# Nanobody replacements against a Tox-REase-3 domain protein

The target was a Tox-REase-3 domain-containing protein from Actinomycetes, possibly just one domain of it.

Target sequence: MKFGNDPSGREFDVVSDEFIGQVKPGGQQLGSAFRNQGKESFEAARATGRKVYYHFDGEPGPGVIDKLYEYSARYGVDVVIDTTPF

Starting nanobody (VHH): QVQLVESGGGLVQAGGSLRLSCAASGFTESILSMGWYRQAPGKEREFVAAIRWSNGNTYYADSVKGRFTISRDNAKNTVYLQMNSLKPEDTAVYYCAVYSKDRSSSGEIYEYWGQGTQVTVSS

Backbone model:
């Protein structure tokens, strides 16, 4: 799900007044595509005063949640993570 | 000129402890966070721990939670990593990292790395 109200023109699954959000499959692996999208999400949130939200359809792969907390510290942006299956 | 000075690495037996330090100087920018990464031979560099500078909140990789503690001295722009209950799997070069922003409100984030300090945990 993509919204067109991000000033940067980047695509995010959820954009609200409070959040830049992403929805991911269970077992999501930590790869370059995930890391790059994560950086873009946190950058957009920082630029717009938002938080980052991730919902995984089940537990993601190794290091994924760690990376999100790493980005939360790096960008000074809070993150909310939900791993409950749909 | 920006400098990151790491210290405290060494050889230690499994179950032992080490304390790493990283002093940051020469920044004209605002520090967003300071932290530690590590890289074992043949592996990618991985996140270990960080402190968000604005509020002091700490973040840890799952593999080190409960064993490592990150702390800071704001006055000295220094971060410490207390590593307890060390395991052979913790053997790596440990790097200090600083993320900063320029003084403009939405400015670029800059990334700075130390030279690394070797931690070796023998069985």
């Amino acid at each position: 799900m993509k919204f067109g109200n991000d000033p940067s023109g980047r695509e995010f699954d959820v954009v609200s007044d409070e959040f830049i959000g992403q929805v991911k499959p269970g077992g999501q692996q930590l790869g370059s595509a995930f890391r790059n999208q994560g950086k873009e999400s946190f950058e957009a949130a920082r630029a717009t005063g938002r938080k980052v939200y991730y919902h995984f359809d089940g537990e993601p792969g190794p290091g994924v949640i760690d990376k999100l907390y790493e980005y939360s510290a790096r960008y000074g942006v809070d993150v909310v993570i939900d791993t409950t299956p749909f | 000129q920006v400098q990151l000075v790491e210290s405290g690495g060494g050889l230690v037996q499994a179950g032992g402890s080490l304390r790493l330090s990283c002093a940051a100087s020469g920044f004209t920018e605002s520090i967003l966070s300071m932290g530690w990464y590590r890289q074992a031979p043949g592996k990618e560099r991985e996140f270990v721990a960080a402190i968000r500078w604005s509020n002091g909140n700490t973040y840890y990789a799952d593999s080190v939670k409960g064993r490592f503690t990150i702390s800071r001295d704001n006055a000295k722009n220094t971060v410490y990593l207390q590593m307890n209950s060390l395991k052979p799997e913790d053997t790596a070069v440990y790097y200090c990292a600083v993320y900063s922003k320029d003084r403009s409100s939405s400015g670029e984030i800059y990334e700075y790395w130390g030279q690394g300090t070797q931690v070796t945990v023998s069985s």

The site comprised the target's helical residues D66, Y69, E70 and S72 through Y75, the following G76–D78 loop, strand residue V79, and R46 on another helix. Numbering is sequential along each chain and follows no antibody scheme. All structures and binding outcomes were computed, with nothing measured at the bench.

Each candidate was built on the best design so far, called the parent. Replacements always refer to the binder.

## Y99R

In CDR3, Y99 lay against target R74 and hydrogen-bonded to it. The predicted effect of Y99R on binding was strongly negative. The candidate could not be placed reliably, plausibly because a positive charge now faced the target's arginine where an aromatic ring had supported it.

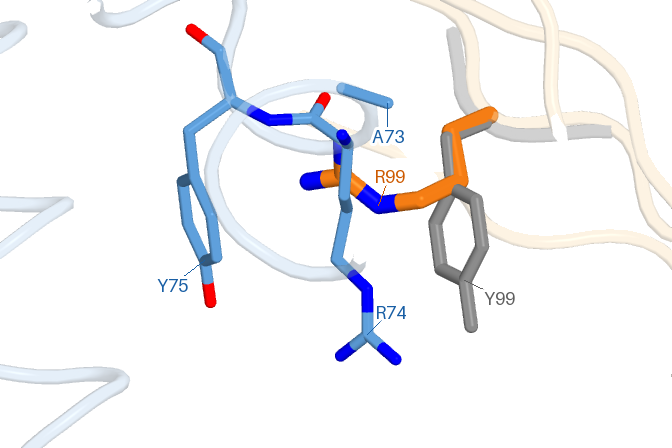
Y99R overlaid on the parent's pose near target A73, R74 and Y75, with the old side chain gray, the new one orange and target residues blue. Each close-up shows one of several predicted models, with close polar atoms joined by dashes; the text goes by what most predictions agree on, which may be fewer bonds.

## S33A/E111L

S33 in CDR1 rested on target A73, while E111 in CDR3 had no consistent partner. Modelled binding after S33A/E111L was greatly reduced. No dependable pose emerged, and the cost of losing the serine hydroxyl could not be separated from that of trading an acid for leucine.

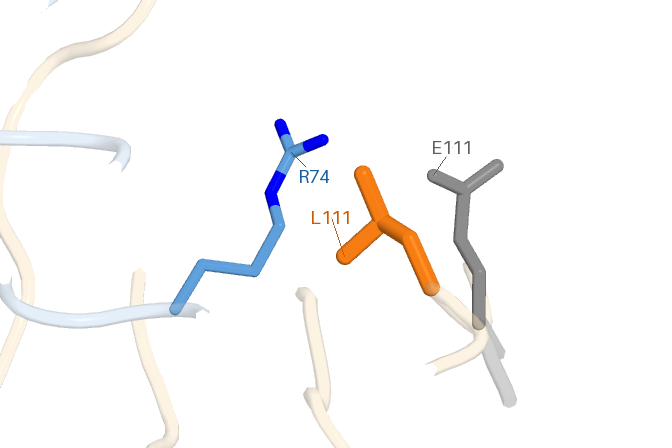
E111L overlaid on the parent's pose, with target R74.

## S33N/S106E

This pair enlarged S33, beside target A73, and put an acid at CDR3's S106, which grazed target R46. Together they weakened predicted binding. The binder's placement became uncertain, leaving no evidence of a salt bridge to R46. Asparagine may have crowded the helix, but neither replacement was tested alone.

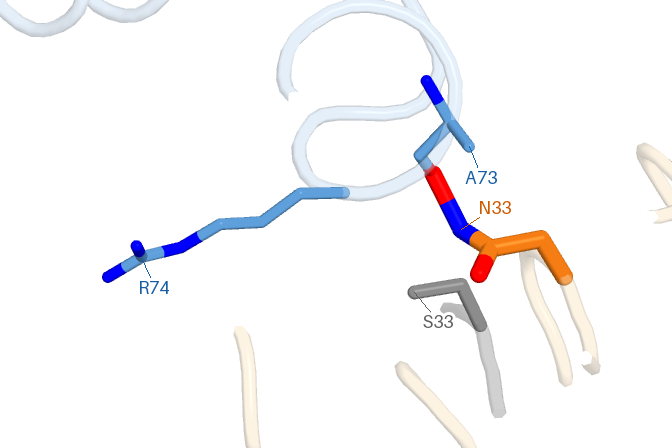
S33N beside target A73 and R74.

## Y99M

Methionine put a flexible, uncharged chain in place of the ring contacting target R74. With Y99M, the binder was expected to bind worse. No clear pose was found even without an added charge, suggesting that the tyrosine itself contributed.

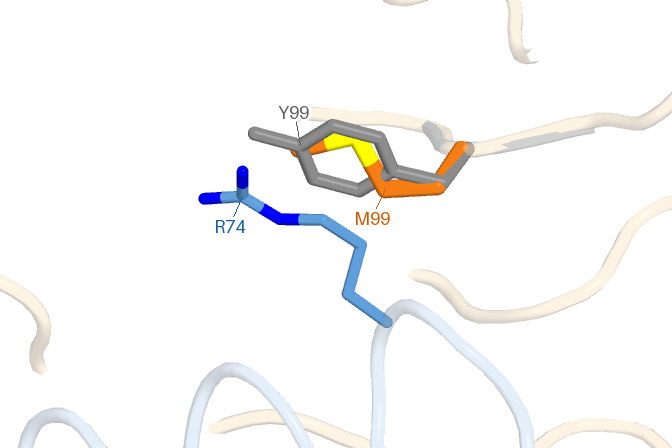
Y99M overlaid on the parent's pose, with target R74.

## W53D/K101V

W53 in CDR2 made no lasting target contact, and K101 in CDR3 only brushed target R46. When W53D/K101V was introduced, the prediction was tighter binding, and this candidate became the parent.

Neither new residue gained a contact. Hydrogen bonds from binder Y37 to target R74 and from binder R52 to the target V77 backbone disappeared, so the contacts did not explain the gain. Less positive charge near the target's arginines may have helped.

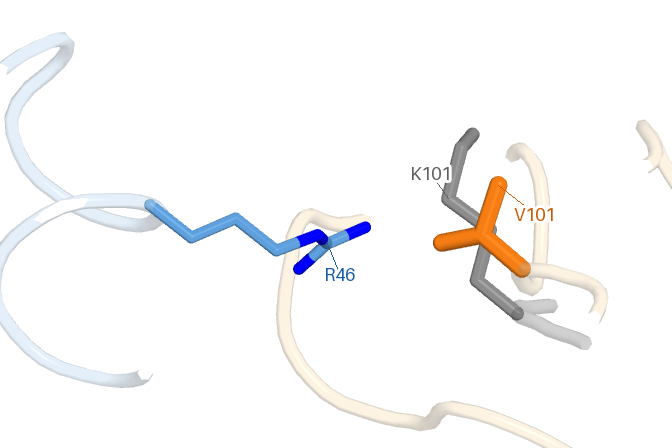
K101V near target R46.

## L32T

L32 in CDR1 lightly touched target R74 and Y75. L32T was computed to be roughly affinity-neutral and was not kept. Threonine hydrogen-bonded to the target R74 backbone, perhaps gaining only enough to pay for displacing water.

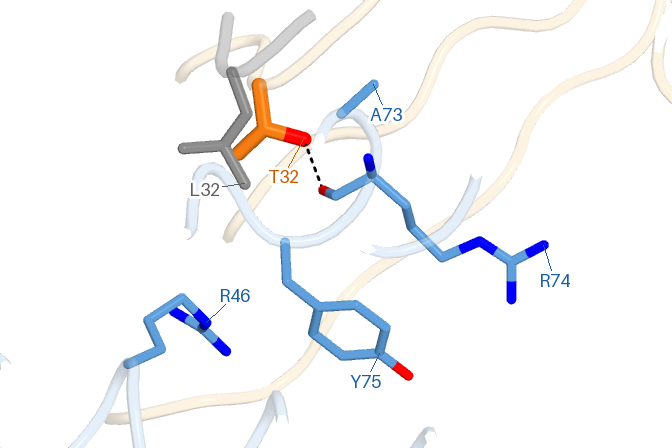
L32T with target R46, A73, R74 and Y75.

## S33V

In this parent, S33 both pressed against target A73 and hydrogen-bonded to its backbone. The modelled effect of S33V was sharply negative, with no trustworthy pose. Valine is branched and has no hydroxyl, so it probably broke that bond while crowding a close approach to the helix.

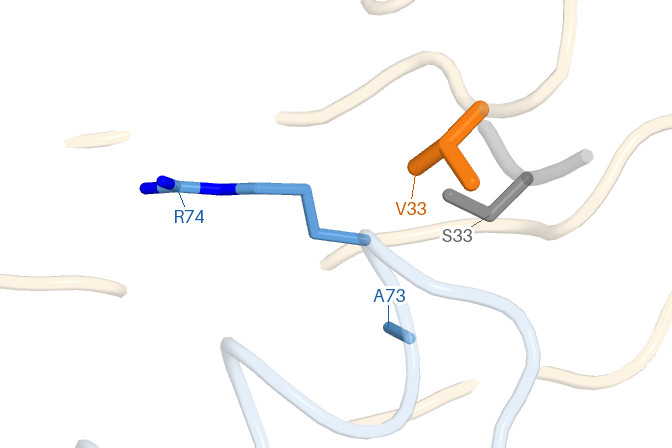
S33V beside target A73 and R74.

## Y99W

Tryptophan enlarged the ring at Y99, which packed against and hydrogen-bonded to target R74. Predicted binding after Y99W was essentially unchanged, and the parent kept tyrosine. W99 preserved the packing without the hydrogen bond, suggesting that a broad aromatic face, well suited to arginine's flat cation, mattered more.

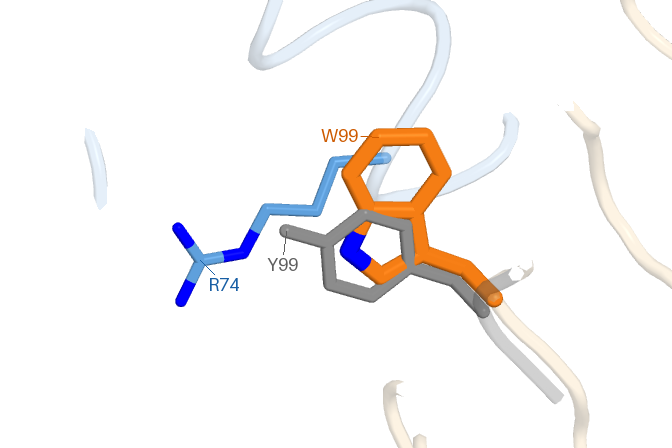
Y99W beside target R74.

## Y59G

Y59 in CDR2 covered target Y69 and A73. Y59G greatly weakened computed binding, and the complex had no well-defined arrangement. Glycine removed the entire packing surface and may also have loosened the binder's backbone.

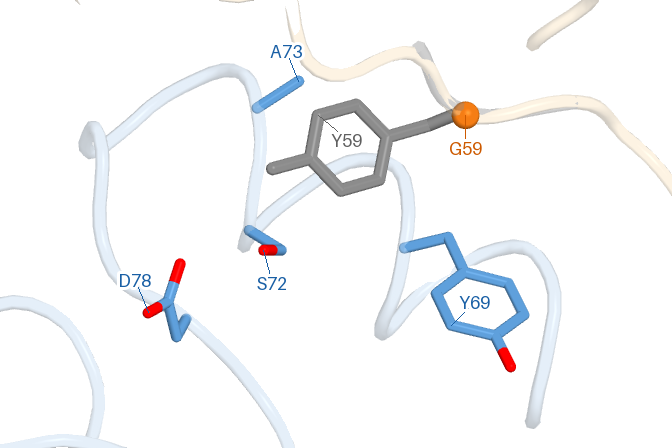
Y59G overlaid on the parent's pose, with target Y69, S72, A73 and D78.

## N55H/S105D

N55 in CDR2 just reached target D78, while S105 in CDR3 had no regular contact. With N55H/S105D, the binder was expected to bind about equally well, so the parent stood. Neither new side chain engaged the target steadily. Binder F47 gained packing with target Y69 as binder Y59 lost it with target A73, possibly an even trade.

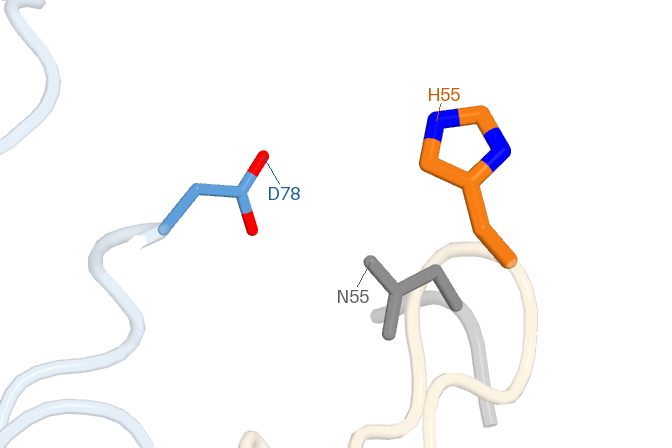
N55H near target D78.

## L32E/S33Q

Both replacements fell in CDR1, where L32 skimmed target R74 and Y75 and S33 bonded to the target A73 backbone. Introducing L32E/S33Q gave much looser predicted binding, without a reliable pose. Glutamine being too large would fit the earlier position 33 results, although the glutamate could also have contributed.

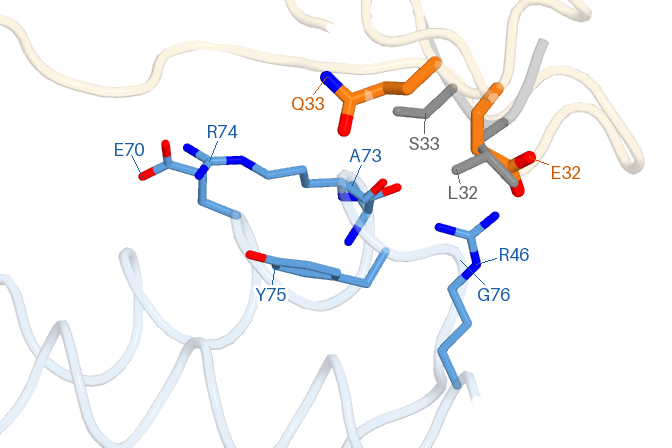
L32E/S33Q with target R46, E70 and A73 through G76.

## S33F/Y99Q

This candidate altered the binder's contacts with two neighbouring target residues, S33 with A73 and Y99 with R74. S33F/Y99Q was modelled as a strongly affinity-reducing change. No convincing complex formed; added bulk at 33, loss of the ring at 99, or both could have been responsible.

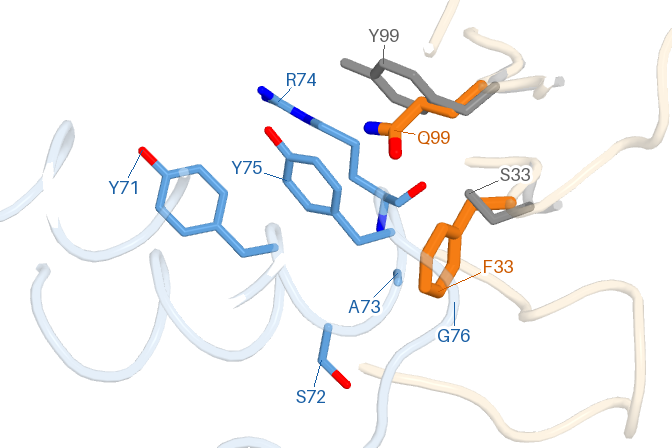
S33F/Y99Q overlaid on the parent's pose, with target Y71 through G76.

## E111D

E111, still without a steady target contact, was shortened by one methylene while keeping its charge. The predicted effect of E111D was positive, and it joined W53D/K101V in the parent.

D111 also stayed clear of the target, but binder F47 now packed against target Y69, and binder N55 hydrogen-bonded to target D78. Binder Y59 exchanged its packing on target A73 for a hydrogen bond to target S72. The benefit was probably indirect, perhaps a CDR3 adjustment that reseated the binder.

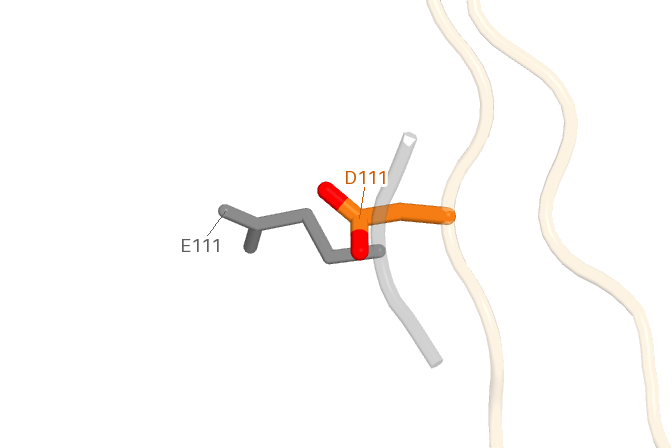
E111D, with no target residue near enough to show.

## Y99F/S106D

Y99 now simply lay against target R74, and S106 grazed target R46. Computed binding after Y99F/S106D was reduced. F99 kept the packing, but D106 found no stable partner, and the hydrogen bonds from binder N55 and Y59 to target D78 and S72 were lost. Phenylalanine may have been a poorer partner for arginine than tyrosine or tryptophan, or aspartate may have disturbed CDR3.

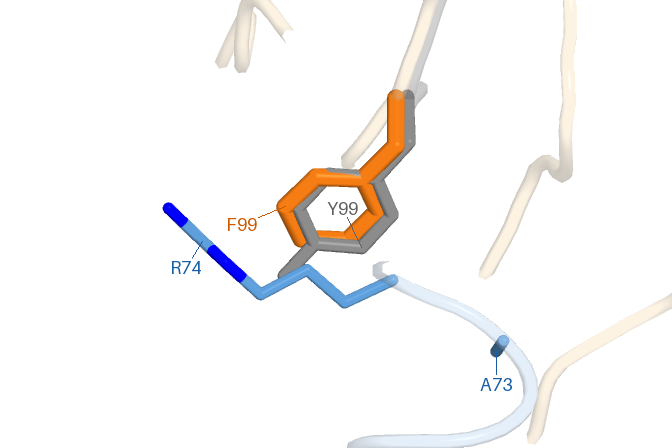
Y99F beside target A73 and R74.

## R52L

R52 in CDR2 formed a salt bridge with target D78, lay against target G76 and hydrogen-bonded to that glycine's backbone. R52L strengthened predicted binding and was carried forward.

Leucine packed against target G76 and D78, while binder N57 gained a hydrogen bond to D78 and binder L32 settled onto target Y75. Binder Y59 switched from hydrogen bonding to packing at target S72, and binder Y37 lost its hydrogen bond to target E70. Exposed salt bridges often contribute little, and a compact hydrophobe may have fitted this loop better while asparagines satisfied the acid.

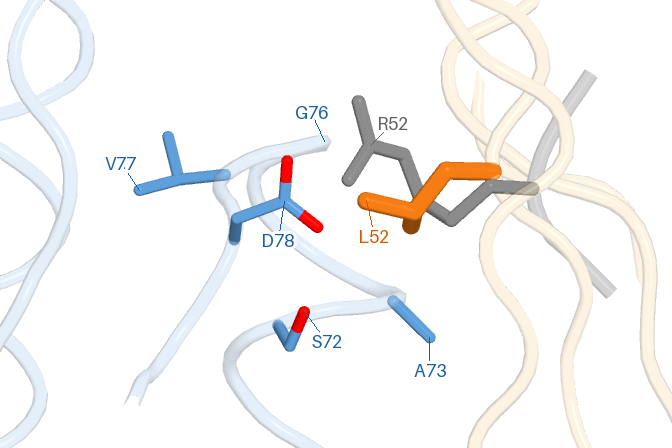
R52L with target S72, A73, G76, V77 and D78.

## Y99L

In the updated parent, Y99 rested on target A73 and R74. With Y99L, the binder was expected to bind far worse. It adopted a different pose, with L99 against target R46 and A47, suggesting that hydrophobicity alone could not replace the ring.

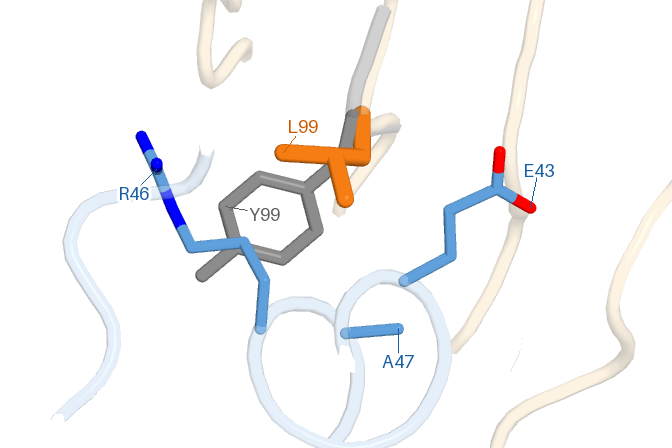
Y99L with the parent overlaid on the candidate's pose, near target E43, R46 and A47.

## The resulting design and what the target favored

The best design carried R52L/W53D/K101V/E111D. It was predicted to bind far better than the starting nanobody, with a confidently modelled interface.

Final sequence: QVQLVESGGGLVQAGGSLRLSCAASGFTESILSMGWYRQAPGKEREFVAAILDSNGNTYYADSVKGRFTISRDNAKNTVYLQMNSLKPEDTAVYYCAVYSVDRSSSGEIYDYWGQGTQVTVSS

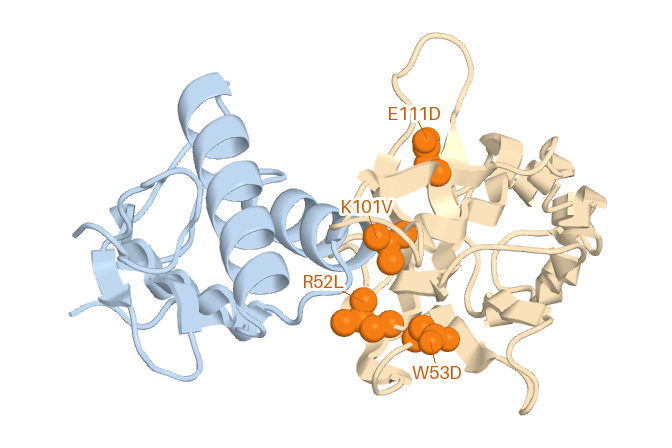
The final complex, with the target pale blue, the binder pale orange and side chains changed from the start as orange spheres.

Along the target helix, the predictions favored a small hydrogen-bonding serine at binder position 33 against A73, and tyrosine or tryptophan at 99 against R74. They also favored keeping binder Y59, which finally packed against target Y69, S72 and V79 and hydrogen-bonded to D78 and the V79 backbone. At the target loop, they preferred leucine to arginine at binder position 52, with binder N55 and N57 bonding to D78.

Other contacts were never varied: binder Y37 and F47 met target E70, binder I109 lay on target R46, R74 and Y75, and binder D62 and G107 made backbone hydrogen bonds to target D66 and R46, respectively.

The predictions argued against replacing binder S33, stripping the side chain from 59, or putting a nonaromatic residue at 99. They also rewarded W53D/K101V and E111D, so positions with little direct contact were worth exploring too.